# Substitutions in a nanobody against a DUF1311 domain-containing protein

The target is a DUF1311 domain-containing protein from Xanthomonadaceae: MKSFTTLLLLLAGAAHADDHWCDLPRAHPLDAAMAVAMEASGGVTVDMHDAQGVAFDGWDAELNRLYRNVMQQFGDGVRAITLRDAQRAWLAWDRAETRSDLAQQAEGGSSGPLMVTALATQRRRARACTLHDMQGEP

The starting nanobody, numbered sequentially along its chain, is: QVQLQESGGGLVQAGGSLRLSCVASGRDLRNDLMVWFRQAPGKERKFVAAILNGNSAYAESVKGRFTISRDNAKNTVHLQMNSLKPEDTAVYYCHSYSFDDGEEYWGKGTQVTVSS

Predicted complex (target, then binder):
Amino acid sequence: MKSFTTLLLLLAGAAHADDHWCDLPRAHPLDAAMAVAMEASGGVTVDMHDAQGVAFDGWDAELNRLYRNVMQQFGDGVRAITLRDAQRAWLAWDRAETRSDLAQQAEGGSSGPLMVTALATQRRRARACTLHDMQGEP
Amino acid sequence: QVQLQESGGGLVQAGGSLRLSCVASGRDLRNDLMVWFRQAPGKERKFVAAILNGNSAYAESVKGRFTISRDNAKNTVHLQMNSLKPEDTAVYYCHSYSFDDGEEYWGKGTQVTVSS
Repeated sequence: MKSFTTLLLLLAGAAHADDHWCDLPRAHPLDAAMAVAMEASGGVTVDMHDAQGVAFDGWDAELNRLYRNVMQQFGDGVRAITLRDAQRAWLAWDRAETRSDLAQQAEGGSSGPLMVTALATQRRRARACTLHDMQGEP
Repeated sequence: QVQLQESGGGLVQAGGSLRLSCVASGRDLRNDLMVWFRQAPGKERKFVAAILNGNSAYAESVKGRFTISRDNAKNTVHLQMNSLKPEDTAVYYCHSYSFDDGEEYWGKGTQVTVSS
């Protein structure tokens, strides 16, 4: 299991340095904005927490936008029905992951709220990519 | 075409205050990610502040002095800038990302000049 420090660096640094969201040619506007916000925080924990809150809300909203778009594209057939079921299962899984993350932070102390939020954001960002690919696939 | 329009820039003495506004014609900013950037001459554009829903974030250099806010009734985002310093001198840009259409929008910028 990756350390809390390694996960935070991967969210901030890896998204900037190595690859753009969903293998797109340009950085996603949310990633671009949050990378510069995190850099501007100067490593101050309360400022990083504020930026992570914006990132979580942003990726949650983007996930919902992409889900709406795919559902509109799928219409009212079996693809829409099964996707709705999959999205409900994903949400249940996300909630369980959050509960598990909280419990682990309580056992270990200390940087918990930042790590739990970062993990929840990353799950949304990853699920958003899956939904994005459903829109563009021939 | 949707455009963002900044206003409220100008010349102010160090220690003074300015209030920037950003409005959009033809589109609702209520659910957008709104960001203020600034760009000093010859420098890269830098993050100042962001707001989405009830969350806001600030660059460390402006925290405690600047406040970003949203007035949904007037479809306006503000940047209240207090205790201004000469290093705050820049063109300030409003930027939005729309969760309705997935598009980015930029304003033309407004000049802020802080004299010592």

All structures and binding changes described here are computed predictions, not experimental observations.

Candidate 1. The Asn55Asp variant is predicted to bind far less strongly than the starting design. Asn55, in the binder's CDR2, rests against target Gly53 and Val54 and hydrogen-bonds to target Asp57, whereas the variant finds no reliable pose. The likely cause is that an amide able to donate a hydrogen bond becomes a carboxylate facing another carboxylate.

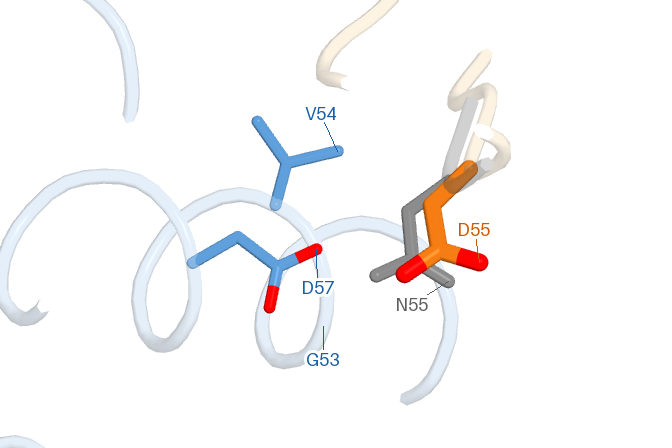
Asn55Asp laid onto the earlier pose near target Gly53, Val54 and Asp57, with the old side chain gray, the new one orange and target residues blue. Each close-up shows one of several predicted models, with close polar atoms joined by dashes; the text follows the consensus of the predictions, so the two can differ.

Candidate 2. For Ser56Phe, modelled binding is stronger than that of the starting design. Serine and phenylalanine alike only graze target Asp50 and Val54, though binder Tyr97 picks up packing on target Leu30. The benefit may be indirect, with a hydrophobic residue helping to seat CDR2. This becomes the working design.

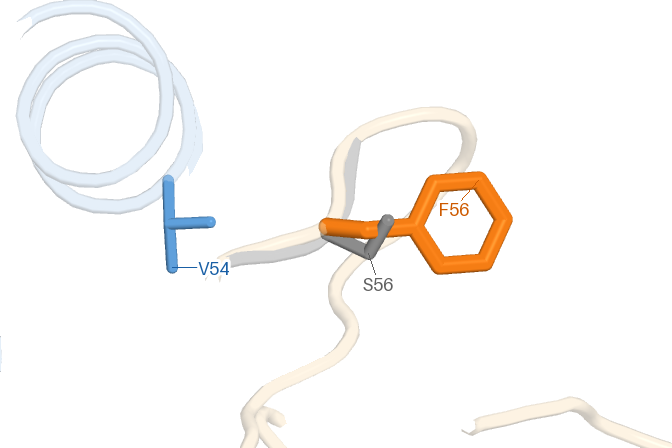
Ser56Phe beside target Val54.

Candidate 3. With Glu104Leu, predicted affinity sinks far below that of the working design. This CDR3 position packs against target Pro29 both before and after, so the contacts do not explain the drop. The glutamate's charge or polarity may matter in a way that packing alone does not show.

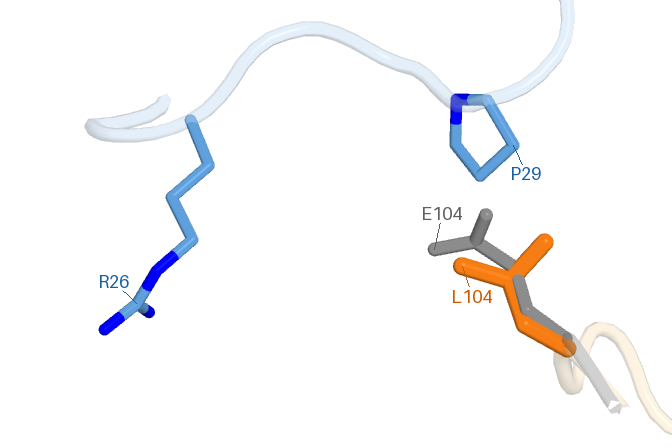
Glu104Leu with target Arg26 and Pro29.

Candidate 4. The Leu29Ile variant is expected to bind less strongly than the working design. Neither side chain at this CDR1 position makes a lasting contact with the target. Branching closer to the backbone might disturb the loop, but the interface offers no explanation.

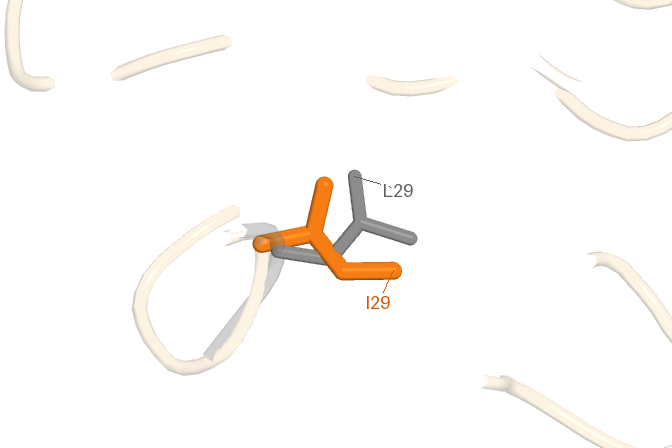
Leu29Ile, with no target residue near enough to draw.

Candidate 5. Computed binding for Leu52Glu is much weaker than for the working design. Leu52 in CDR2 lies against target Asp57, and with glutamate there the complex has no well-defined arrangement. As with aspartate at binder position 55, a negative charge beside this target residue is plausibly repelled, and a nonpolar packing surface is given up too.

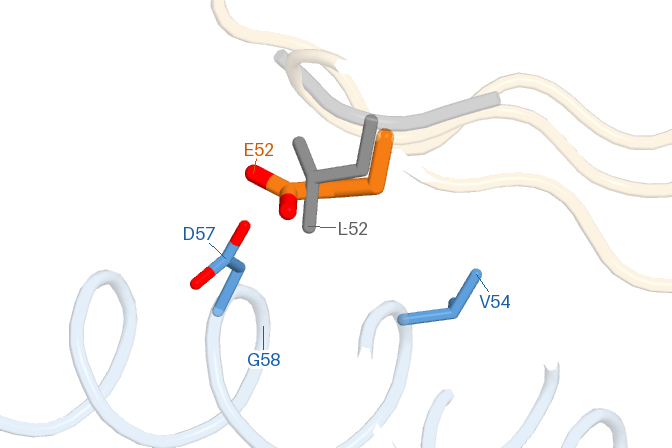
Leu52Glu with target Val54, Asp57 and Gly58.

Candidate 6. The predicted affinity of Asn55Phe/Ala57Ile/Tyr97Glu falls well below that of the working design. Originally, binder Asn55 bonds to target Asp57, and binder Ala57 fits against target Asp50 and Ala51. Tyr97 in CDR3 packs along target His28, Pro29, Leu30 and Glu62, hydrogen-bonding to the histidine and glutamate. The variant cannot be placed with confidence. Lost hydrogen bonds, added bulk and an acid facing target Glu62 could each contribute, and their effects cannot be separated.

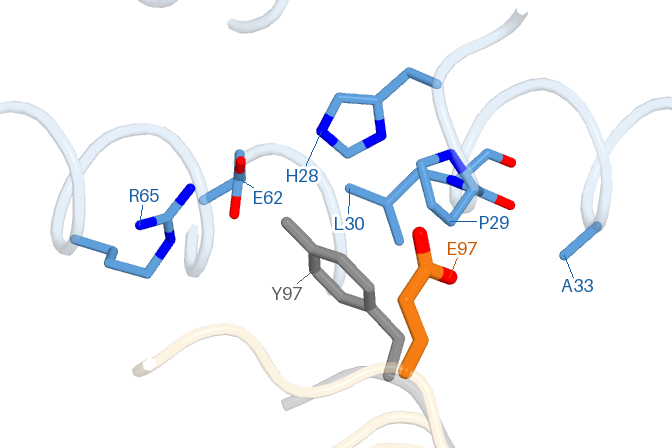
Tyr97Glu laid onto the earlier pose, with target His28, Pro29, Leu30, Ala33, Glu62 and Arg65.

Candidate 7. The Ser98Gly variant binds much less strongly than the working design in the prediction. Ser98 only brushes target Arg65, yet its replacement leaves no convincing pose. It lies between binder Tyr97 and Phe99, so glycine may loosen the backbone that presents both rings.

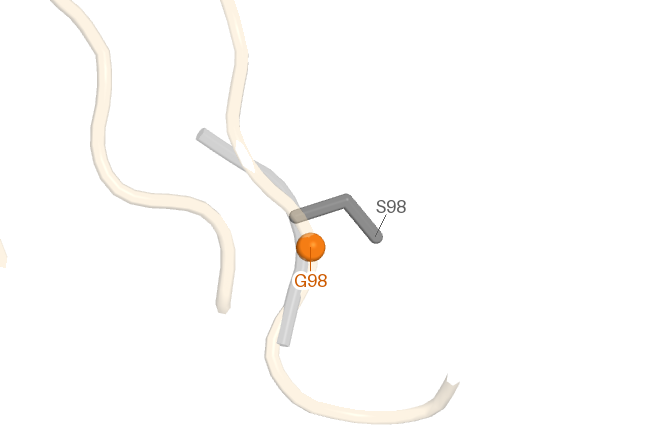
Ser98Gly, with no target residue within drawing range.

Candidate 8. For Phe99Tyr, predicted binding is far weaker than that of the working design. The Phe99 ring in CDR3 nestles among target Leu30, Gly58, Ala61 and Glu62, with a backbone hydrogen bond to target Arg68. Tyrosine adds only a hydroxyl, but the variant fails to dock reliably. This suggests a snug site with neither room nor a suitable partner for a polar tip.

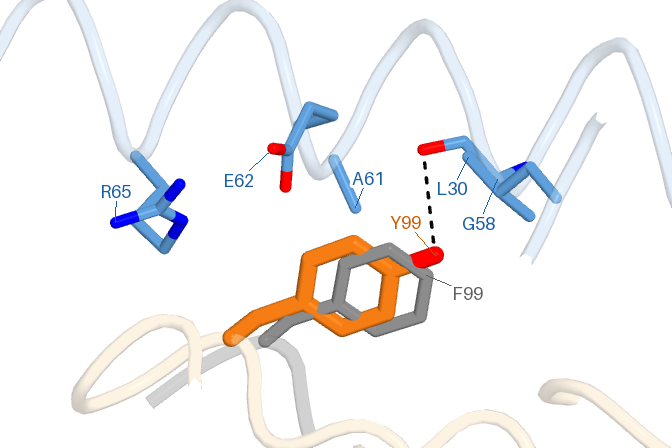
Phe99Tyr among target Leu30, Gly58, Ala61, Glu62 and Arg65.

Candidate 9. With Leu52Arg/Tyr97Phe/Asp101Ala, modelled affinity drops far below that of the working design, and the binding mode becomes uncertain. The substitutions replace the leucine resting on target Asp57, remove the tyrosine hydroxyl that presumably bonds to target His28 and Glu62, and delete an acid at the edge of target Arg65. Arginine might seem a natural partner for target Asp57, but this combination cannot tell us how it would fare alone.

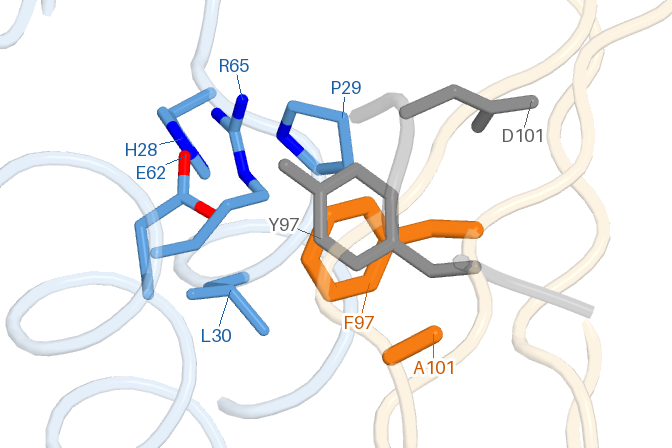
Tyr97Phe and Asp101Ala with target His28, Pro29, Leu30, Glu62 and Arg65.

Candidate 10. The Ala57Ser variant is predicted to bind more strongly than the working design. Alanine at this CDR2 position packs on target Asp50 and Ala51, while serine retains only the Ala51 contact. A small polar group may suit the acidic surroundings, but no new hydrogen bond appears to account for the gain. Ser57 is carried into the working design.

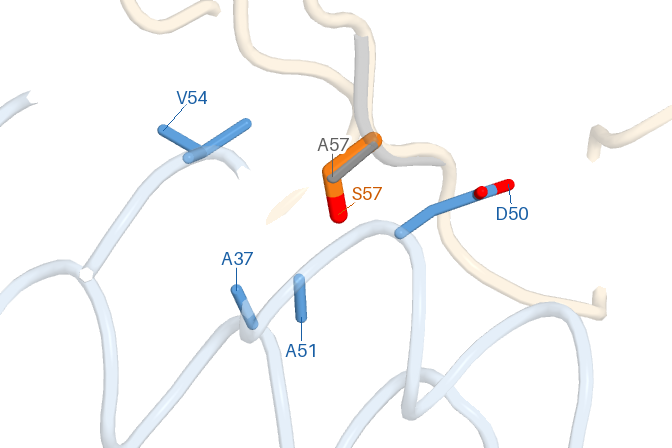
Ala57Ser with target Ala37, Asp50, Ala51 and Val54.

Candidate 11. Computed binding for Phe56Asn is much weaker than for the working design. Position 56 still only skims target Asp50 and Val54, and the differences appear in the binder's framework. Phe37 leaves target Val36, Phe47 leaves target Ala40, and Glu60 loses its backbone hydrogen bond to that alanine while approaching the like-charged target Asp47. A polar residue at 56 seems to shift how the whole nanobody sits.

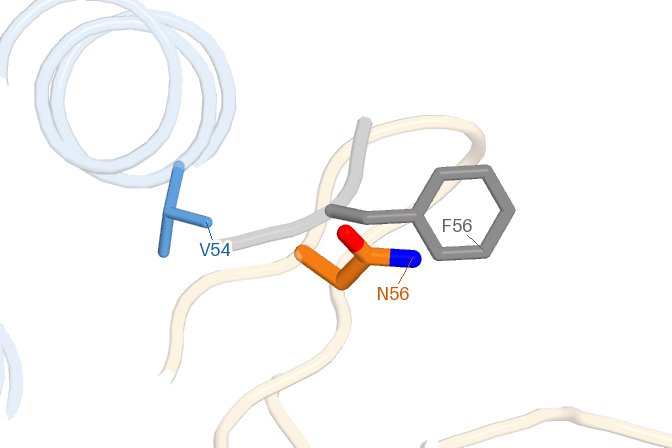
Phe56Asn beside target Val54.

Candidate 12. With Ser57Asn, expected affinity slips below that of the working design. Asparagine keeps the contact with target Ala51, adds packing on target Ala37 and hydrogen-bonds to the backbone of target Ala33. Binder Leu33 gains target Pro29 and Leu30. However, binder Phe37 comes off target Val36, and binder Phe47 trades target Ala37 and Ala40 for Ala33. The larger side chain appears to buy local contacts at the expense of framework packing.

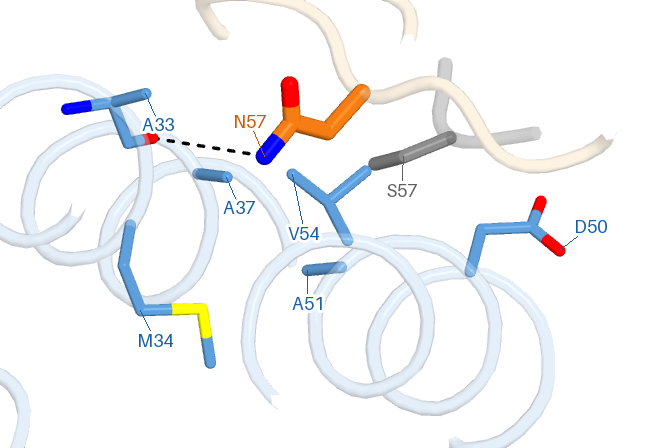
Ser57Asn with target Ala33, Met34, Ala37, Asp50, Ala51 and Val54.

Candidate 13. The Phe56Ile variant is predicted to bind about as strongly as the working design. Isoleucine makes the same glancing approach to target Asp50 and Val54. Taken with the serine and asparagine results, this suggests that hydrophobic character matters here more than an aromatic ring. The working design keeps Phe56.

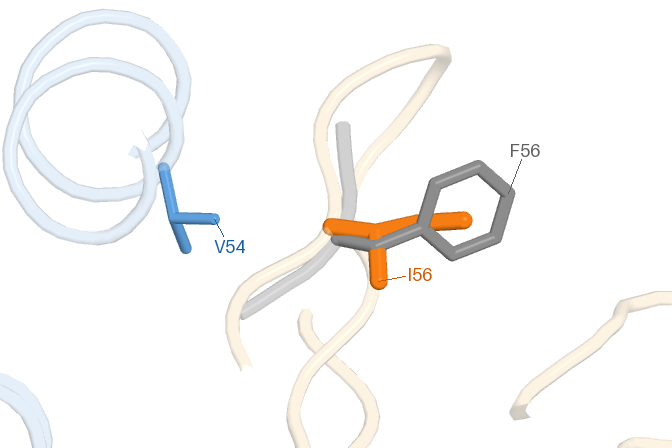
Phe56Ile beside target Val54.

Candidate 14. For Leu33Lys, modelled binding is far weaker than that of the working design. Leu33 in CDR1 lightly touches target Leu30, Ala33, Met34 and Val54, and the lysine variant has no dependable pose. Those neighbors are all nonpolar, so the probable cost is burying a charge with nothing to pair it.

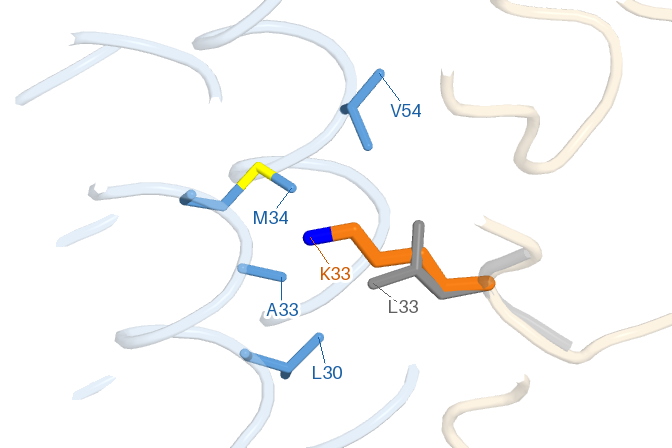
Leu33Lys laid onto the earlier pose, with target Leu30, Ala33, Met34 and Val54.

Candidate 15. The predicted affinity of Met34Val/Asn55Ser/Phe56Ile rises above that of the working design. Binder position 34 has no stable target contact either way, and 56 remains peripheral. Ser55 gives up target Gly53 but preserves the packing on Val54 and the hydrogen bond to Asp57. Elsewhere, binder Ser57 loses target Ala51, and binder Tyr97 its hydrogen bond to target His28, so the contacts do not explain the gain. Phe56Ile alone made little difference, which points toward the other substitutions or the combination. All three enter the working design.

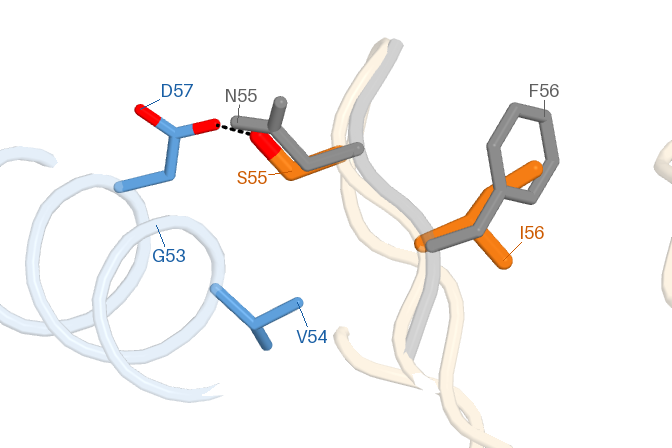
Asn55Ser and Phe56Ile with target Gly53, Val54 and Asp57.

Candidate 16. The Ser57His variant is expected to bind far less strongly than the working design. Serine now rests on target Asp50, whereas histidine packs on target Asp47, Asp50 and Ala51 and bonds to the backbones of Asp47 and Ala51. Binder Phe37 also gains target Ala33, and binder Tyr97 a hydrogen bond to target Arg65. But binder Phe47 and Glu60 both lose target Ala40, and Glu60 leaves target Ser41 and nears the negative charge of Asp47. As with asparagine, extra bulk at 57 seems to pry the framework from its seat.

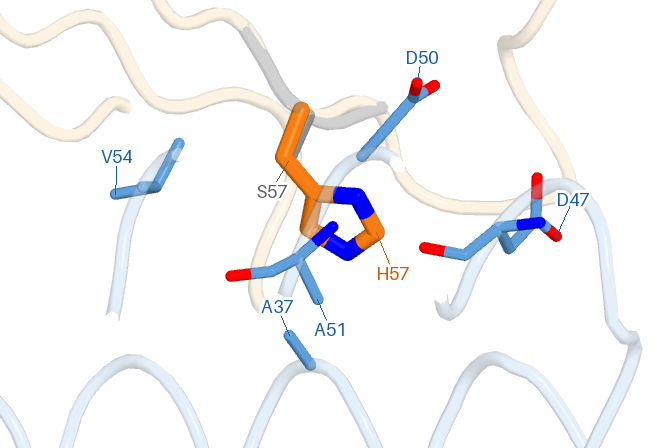
Ser57His with target Ala37, Asp47, Asp50, Ala51 and Val54.

Candidate 17. For Ile56Ser/Asp100Glu/Asp101Ser, computed binding is much weaker than that of the working design. All three positions stay marginal, 56 near target Asp50 and Val54, and the CDR3 pair near target Arg65, with Glu100 also just reaching target Arg68. Binder Ser57 regains target Ala51, while binder Glu60 loses target Ser41. The result fits a preference for a hydrophobic residue at 56, though removing an acid near the arginines could also be responsible.

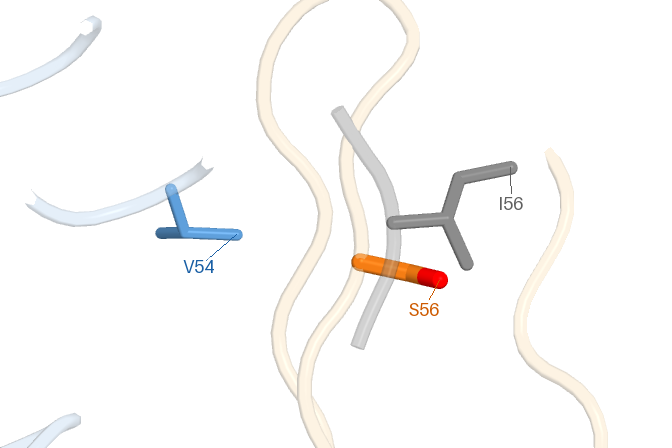
Ile56Ser beside target Val54.

Candidate 18. With Gly102Asp, predicted affinity sinks far below that of the working design. Gly102 in CDR3 makes only slight contact with target Arg65. An aspartate might pair with that arginine, yet no trustworthy pose emerges. The loop may need a backbone geometry that glycine allows, or may tolerate no further acid beside binder Asp100 and Asp101.

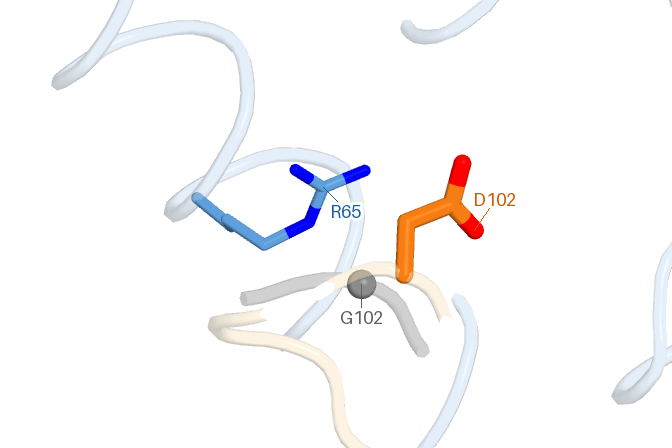
Gly102Asp beside target Arg65.

The best design overall is candidate 15, which carries Met34Val/Asn55Ser/Ser56Ile/Ala57Ser relative to the start. It is predicted to bind far more strongly than the starting nanobody, with a confidently modelled interface.

Its sequence is: QVQLQESGGGLVQAGGSLRLSCVASGRDLRNDLVVWFRQAPGKERKFVAAILNGSISYAESVKGRFTISRDNAKNTVHLQMNSLKPEDTAVYYCHSYSFDDGEEYWGKGTQVTVSS

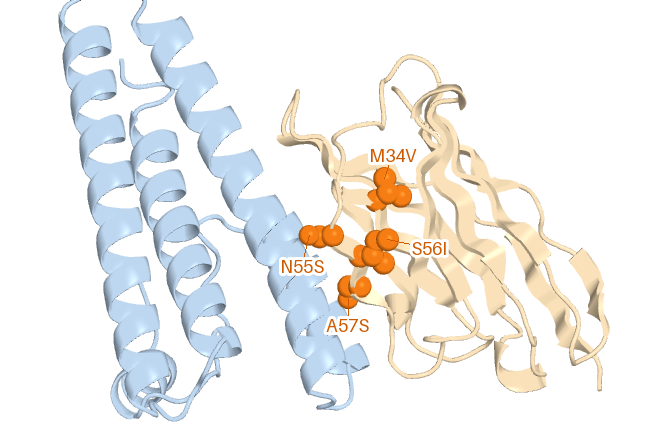
The whole final complex, with the target pale blue, the binder pale orange and side chains that differ from the start as orange spheres.

Against this largely helical surface, the predictions favor an aromatic CDR3 anchor. Binder Tyr97 spans target His28, Pro29, Leu30 and Glu62, hydrogen-bonding to the last, and Phe99 fits beside target Leu30, Gly58 and Ala61, where tyrosine is poorly tolerated. Binder Ser98, Gly102 and Glu104 are best retained, as are Leu29 and the nonpolar Leu33 in CDR1.

In CDR2, the predictions favor leucine at 52 and a neutral hydrogen-bond donor at 55, serine or asparagine, both facing target Asp57. Acids at either position should be avoided. Position 56 does best with a hydrophobic side chain such as isoleucine or phenylalanine, and 57 with a small one, preferably serine.

The framework carries the rest of the modelled interface, although its contact residues were never substituted. Binder Phe37 and Phe47 cover target Val36, Ala37 and Ala40, the Glu60 backbone bonds to target Ala40, and Lys63 forms salt bridges with target Asp47 and Asp50. The predictions favor preserving this seating over adding local contacts with a larger residue at binder position 57.